Q: The target is a bacterial 4-vinyl reductase 4VR domain-containing protein, with this sequence: MTQQDSPYNRLSLLNAVVIGFMVGTYEVMGRGGTQAIINMSGQYVGREILRFAAAHGEPIRTPDELCAFLIREGLTNQLELSESEEGFHTRIAHCRICPKKVGRYSFDGTACPWGGILAGALEQITGQRFSCTPRLTPGDICEIDLRRTG

The starting minibinder is: DEEEEEELYDFLKRIATRELKIAKKYMKGKGSEKELLKLIESVLRIMWEDLRPIMSEERFEKLKREIMEELFN

Structure prediction before any mutation:
């Protein structure tokens, strides 16, 4: 532990933007509007992550590659996507974009960008749309069901 | 290097801008322009708290100006 930590990787800075957006939105909208906005913006963030990876010669073409990229780039320490007929079951541990755990903010509710991010990225990878049902335990293992729609 | 830092800055700007455009669209017809400006200010203030260890205040002020231009053009 030093104040002279190595340069951050490119997507670690995304944490600051994502956390700032979630917390700032919550301060104004409260629980009633924040999750809807976070879900919509998360889908864009997920697609932008894929665009960014491709622009730098690292196109992401499979769910396994998505997990590896998100872990390598520092959004979470552990991420597992398990595919089924219904969609994907997601397990996230040591998340690095959680405002309650990482951002040191206290608020009611479970605003979380992962559902949108994964739905947006997986839609681009698979061509299928997903809805998300999170079962969040901040600071422990968060789970998200991503179900194919339509 | 300097080219890589500019690409990262542009990436962060694009993400923050789109996030705020989504919030602006969501609030259309639901709130006043003052509420939208309050949301934008709150978001940018919180972003600064996490960015200040790695970004100069001058550069963040430039980022804010560019985001506001995109949001209202």

A: All structures and binding outcomes here are predictions from modeled complexes, not measurements.

Q: The first step is V43->R. In the binder's second helix, V43 rests against target F21 and G24. What happens?

A: Predicted binding is sharply reduced, and no reliable complex emerges. A long, charged arginine probably cannot fit where valine lies close against the target helix.

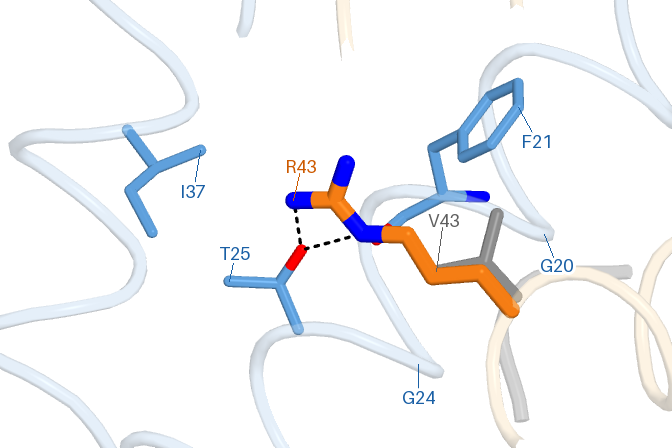
Binder V43->R near target F21 and G24, with the old side chain gray, the new one orange and target residues blue. Only one of the repeated predictions is pictured each time, with dashes for its possible hydrogen bonds; the description keeps to bonds found in a majority of the models.

Q: What about E19->R? This first-helix glutamate touches target F21 and S41.

A: It is predicted to be strongly deleterious, with no dependable binding arrangement. Arginine's extra length or reversed charge may be unsuitable here.

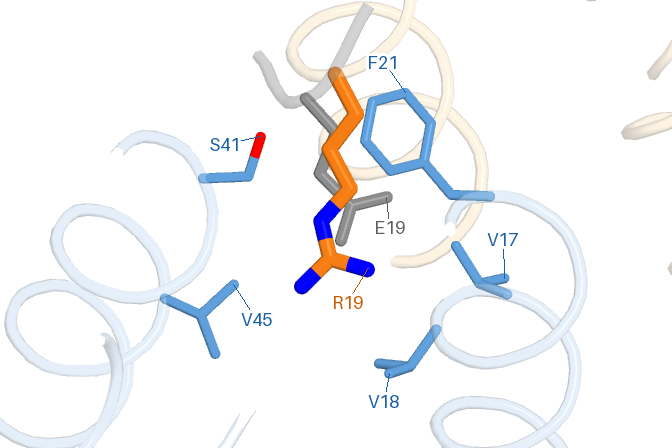
Binder E19->R near target F21 and S41.

Q: Binder Y26 spreads across target M29, G33, A36, I37 and M40. How does Y26->V fare?

A: Predicted binding is essentially unchanged. Valine keeps only I37 and M40, and binder I15 loses target Y44. The ring's wider reach appears dispensable, so the baseline, the best design so far, stays.

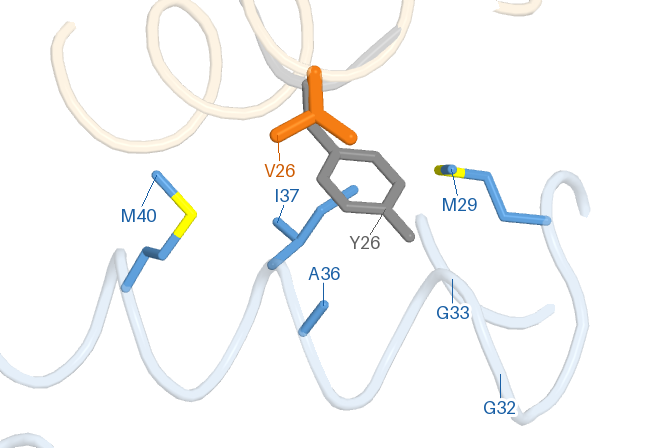
Binder Y26->V near target M29, I37 and M40.

Q: And M47->H, where the methionine meets target V17 and G20?

A: The mutation is predicted to be neutral and is not kept. Histidine retains those neighbors and adds target F21, while binder L8 and Y26 lose target R10 and M29, respectively. The gains and losses may cancel.

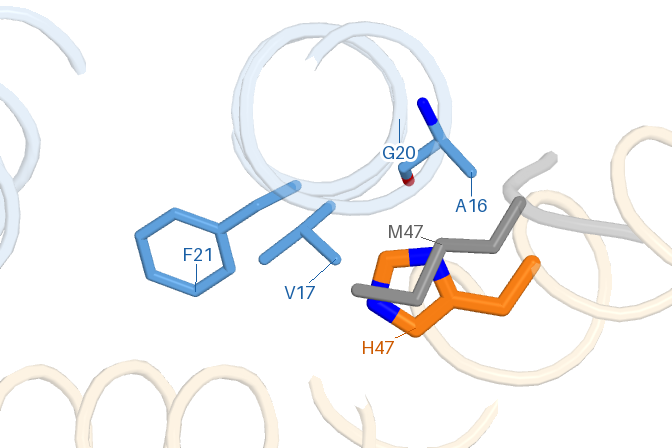
Binder M47->H near target V17, G20 and F21.

Q: E5->K changes a residue near the binder's N-terminus that has no steady target contact. What is the result?

A: Predicted binding is improved, and K5 enters the baseline. Lysine makes no steady contact either, so contacts do not explain the gain. Relieving repulsion within the binder's acidic opening stretch is one possibility.

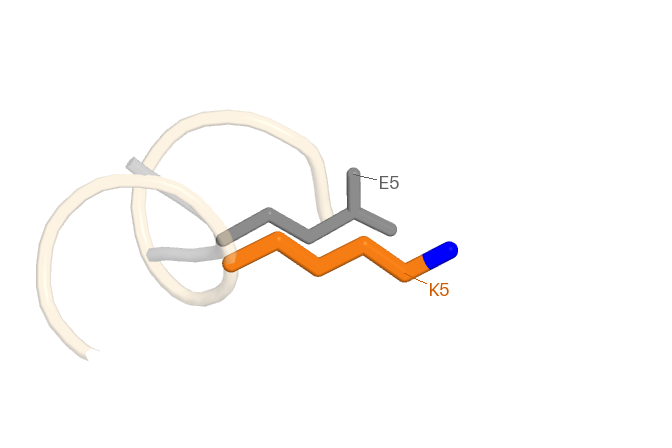
Binder E5->K, with no target residue close enough to be drawn.

Q: Binder F11 sits among target L11, L14, E48, I49 and F52. What does F11->I do?

A: This variant is predicted to bind more weakly. Isoleucine reaches only F52, suggesting that this largely hydrophobic pocket needs the ring's reach.

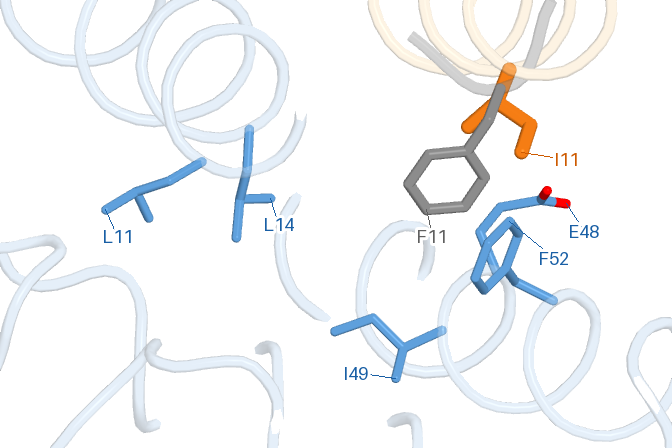
Binder F11->I near target L11, L14, I49 and F52.

Q: Suppose E19->Q comes with V43->G. The glutamate touches target F21 and S41, and the valine touches F21 and G24.

A: The pair underperforms the baseline in silico. Q19 keeps the same neighbors, but G43 only grazes target G20 and G24. Binder L39 loses target M29, and binder S42 loses its contact and hydrogen bond with G24. Glycine may leave a gap and loosen the helix, though the two mutations cannot be separated.

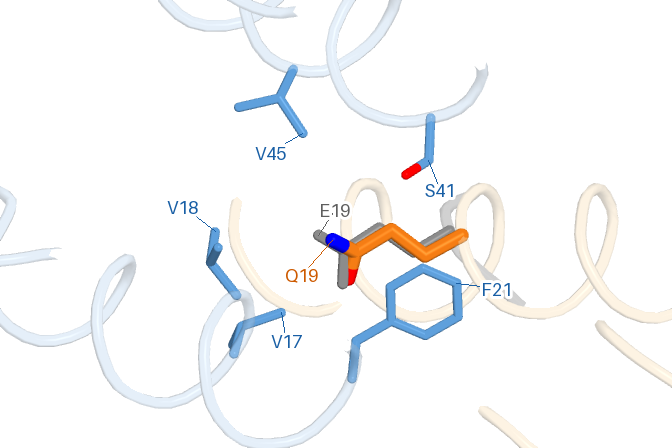
Binder E19->Q near target F21 and S41.

Q: What follows from L39->K, given that the leucine lies against target T25, V28 and M29?

A: It is predicted to destabilize the complex severely, leaving no trustworthy model. Lysine probably brings an uncompensated charge into a mostly nonpolar patch.

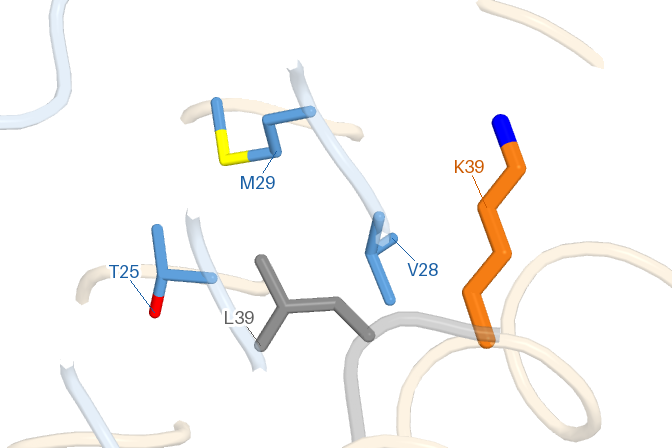
Binder L39->K near target T25, V28 and M29.

Q: Binder I15 nestles among target L14, V17, V45 and E48. How does I15->F turn out?

A: Predicted binding is greatly reduced. The ring touches only target L14 and Y44. Despite some new contacts elsewhere, binder F11 loses target L14 and E48, and binder E7 loses its hydrogen bond to target H56. The bulkier side chain likely shifts the first helix out of its seat.

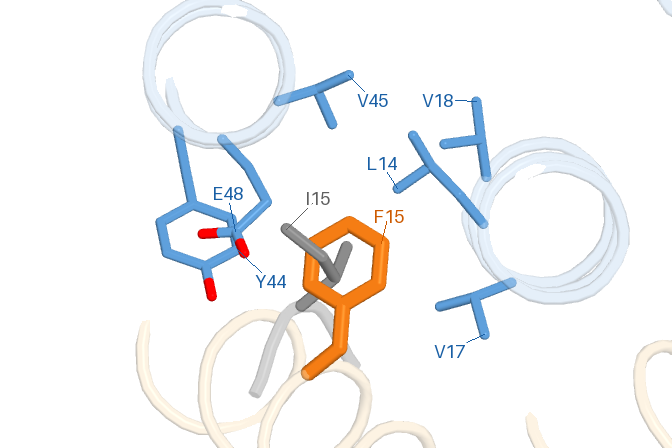
Binder I15->F near target L14, V17 and Y44.

Q: Consider L51->K with I54->M. L51 touches target A16, and I54, in the loop after the second helix, touches target L13.

A: Together they are predicted to be highly deleterious, and the binder has no convincing placement. A charge against this nonpolar surface is a plausible cause, but neither mutation is examined alone.

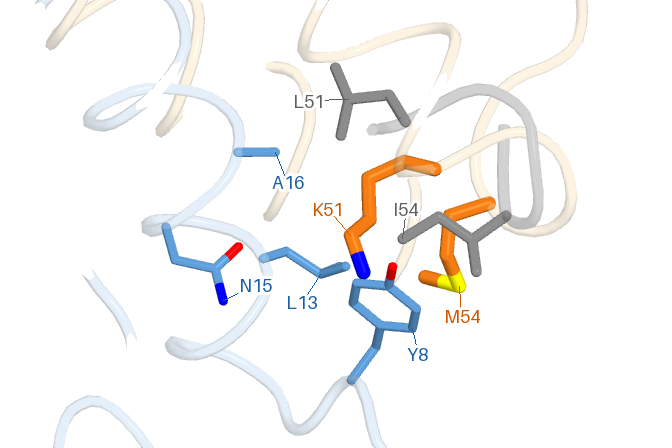
Binder L51->K and I54->M near target L13 and A16, with the variant laid onto the earlier design's pose.

Q: How about R18->G with I46->V? R18 leans on target Y44, and I46 meets target G20, V23 and Y105.

A: This variant is predicted to bind much more tightly and becomes the baseline. V46 keeps the same neighbors, while G18 scarcely reaches Y44, which now forms a hydrogen bond with the backbone of binder R14. Binder A23 and Y26 lose target I37 and M29, respectively. Smaller side chains may let the helices settle better, but neither mutation can take the credit alone.

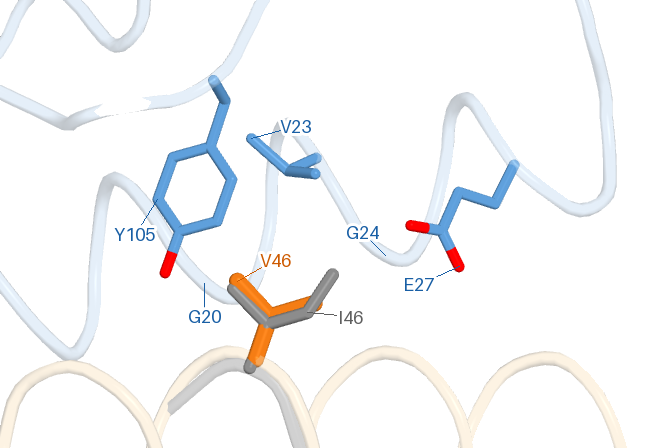
Binder I46->V near target G20, V23 and Y105.

Q: Back at V43, beside target F21 and G24, what does V43->T do?

A: Predicted binding is about the same, so valine stays. Threonine touches target G20 and F21. Among other shifts, binder E35 and K38 gain target V28, while binder S42 and D50 lose hydrogen bonds to target G24 and Y105, respectively. Threonine's valine-like size and branching probably explain the tolerance.

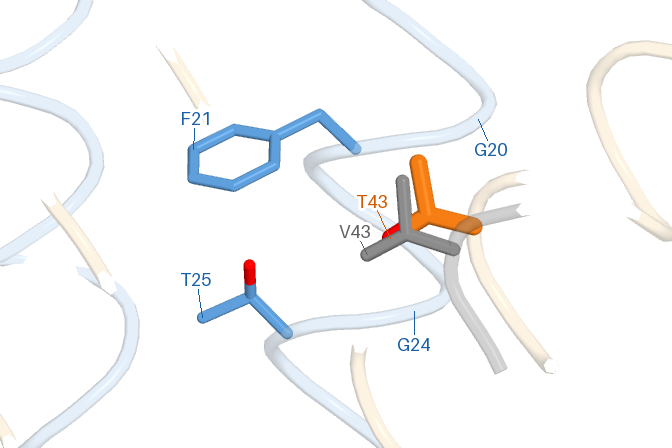
Binder V43->T near target G20, F21 and G24.

Q: Take I22->L with L51->F. I22 contacts target M40, S41 and Y44, and L51 contacts target L13 and A16.

A: The combination is predicted to destabilize the complex. L22 keeps the same partners, and F51 adds target V17. Binder A23 regains target I37, while binder L8 loses target L13. These contacts do not clearly explain the decline, and either change of shape could be responsible.

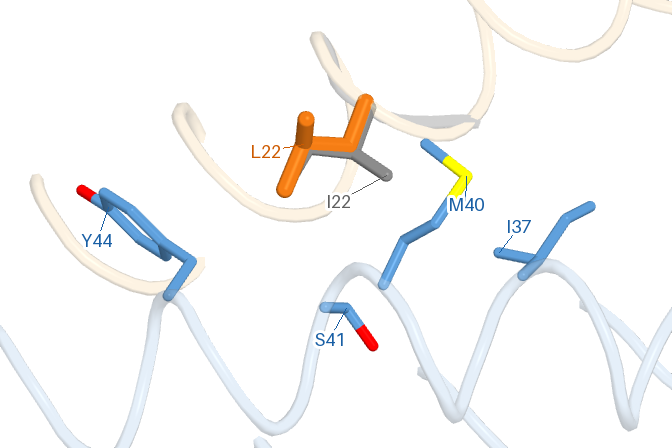
Binder I22->L near target M40, S41 and Y44.

Q: What of F11->Y with A23->S? In this baseline, F11 touches target L11, E48 and F52, and A23 touches target F21.

A: The pair badly underperforms in silico and yields no credible complex. Each mutation adds a hydroxyl to a largely hydrophobic contact, so either or both may be costly to bury.

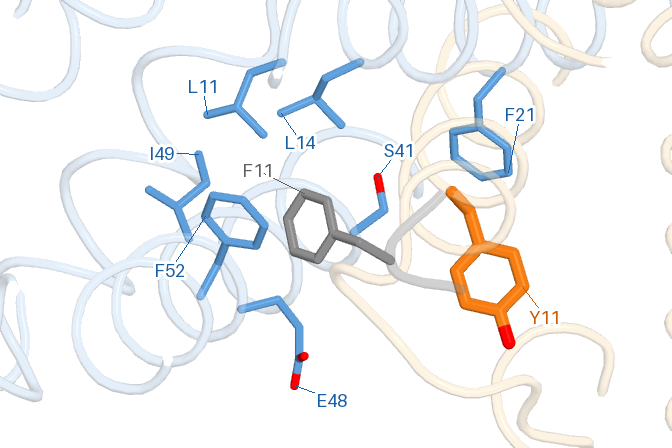
Binder F11->Y and A23->S with target L11, F21 and F52, the variant laid onto the earlier design's pose.

Q: Binder L12 lies against target L13, L14 and V17. What comes of L12->I?

A: It is predicted to be beneficial and joins the baseline. Isoleucine keeps L13 and V17 but not L14. Binder L8 trades target L13 for F52, binder Y9 picks up L13, and binder M47 reaches target F21, although binder D50 loses its hydrogen bond to target Y105. The different branching may allow better packing nearby.

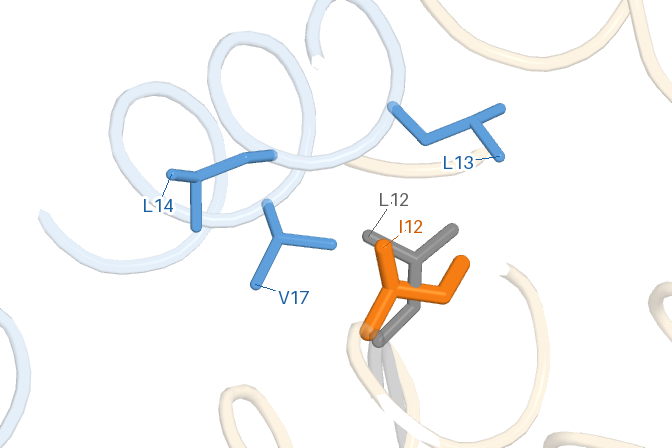
Binder L12->I near target L13, L14 and V17.

Q: And E35->R with V43->T? E35 just brushes target V28, while V43 contacts target F21 and G24.

A: Predicted binding is effectively unchanged, so neither is kept. R35 rests against V28 and hydrogen-bonds to its backbone, and T43 touches target G20 and F21. Lost contacts may offset the new bond, including binder L39 with target M29 and the hydrogen bond from binder S42 to target G24.

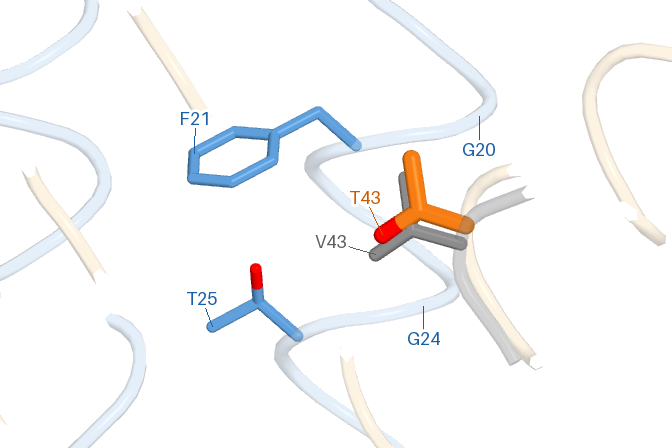
Binder V43->T near target G20, F21 and G24.

Q: Which design is best overall?

A: The one carrying E5->K, L12->I, R18->G and I46->V. It has a confidently modeled interface and is predicted to bind far more tightly than the start.

Its sequence is: DEEEKEELYDFIKRIATGELKIAKKYMKGKGSEKELLKLIESVLRVMWEDLRPIMSEERFEKLKREIMEELFN

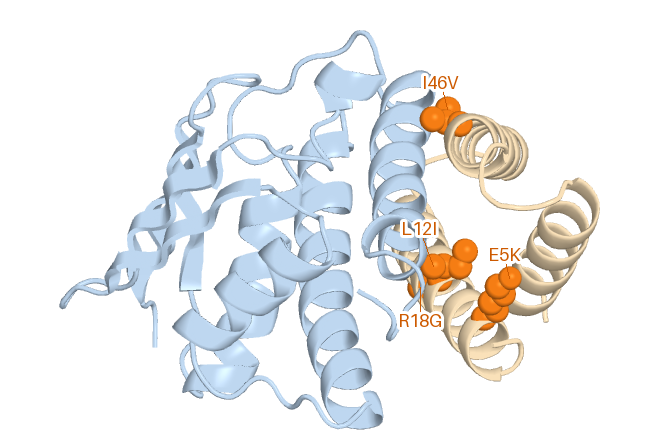
The whole final complex, target pale blue and binder pale orange, with side chains that differ from the start as orange spheres.

Q: What does this target want from a binder?

A: The predictions favor two helices presenting closely fitted, mostly nonpolar side chains. On the binder's first helix, that means phenylalanine at 11 for the pocket around target L11 and F52, and isoleucines at 12 and 15 against target V17. The best design also keeps binder E19, I22 and A23 along target F21 and S41.

On the second helix, the predictions favor leucine at 39 against target V28 and M29, and valine or threonine at 43 beside target F21. Binder L51 and I54 cover target L13 and A16, though their evidence comes only from paired mutations. Modeled salt bridges join binder R14 to target E48 and binder R45 to target E27, but no step changes either arginine.

Away from the contacts, lysine is favored at binder position 5, and glycine at 18 with valine at 46 is favored as a pair. Positions 26 and 47 tolerate the substitutions tried. The predictions argue against arginine at 19 or 43, lysine at 39, isoleucine at 11, phenylalanine at 15, and added hydroxyls at 11 and 23 together.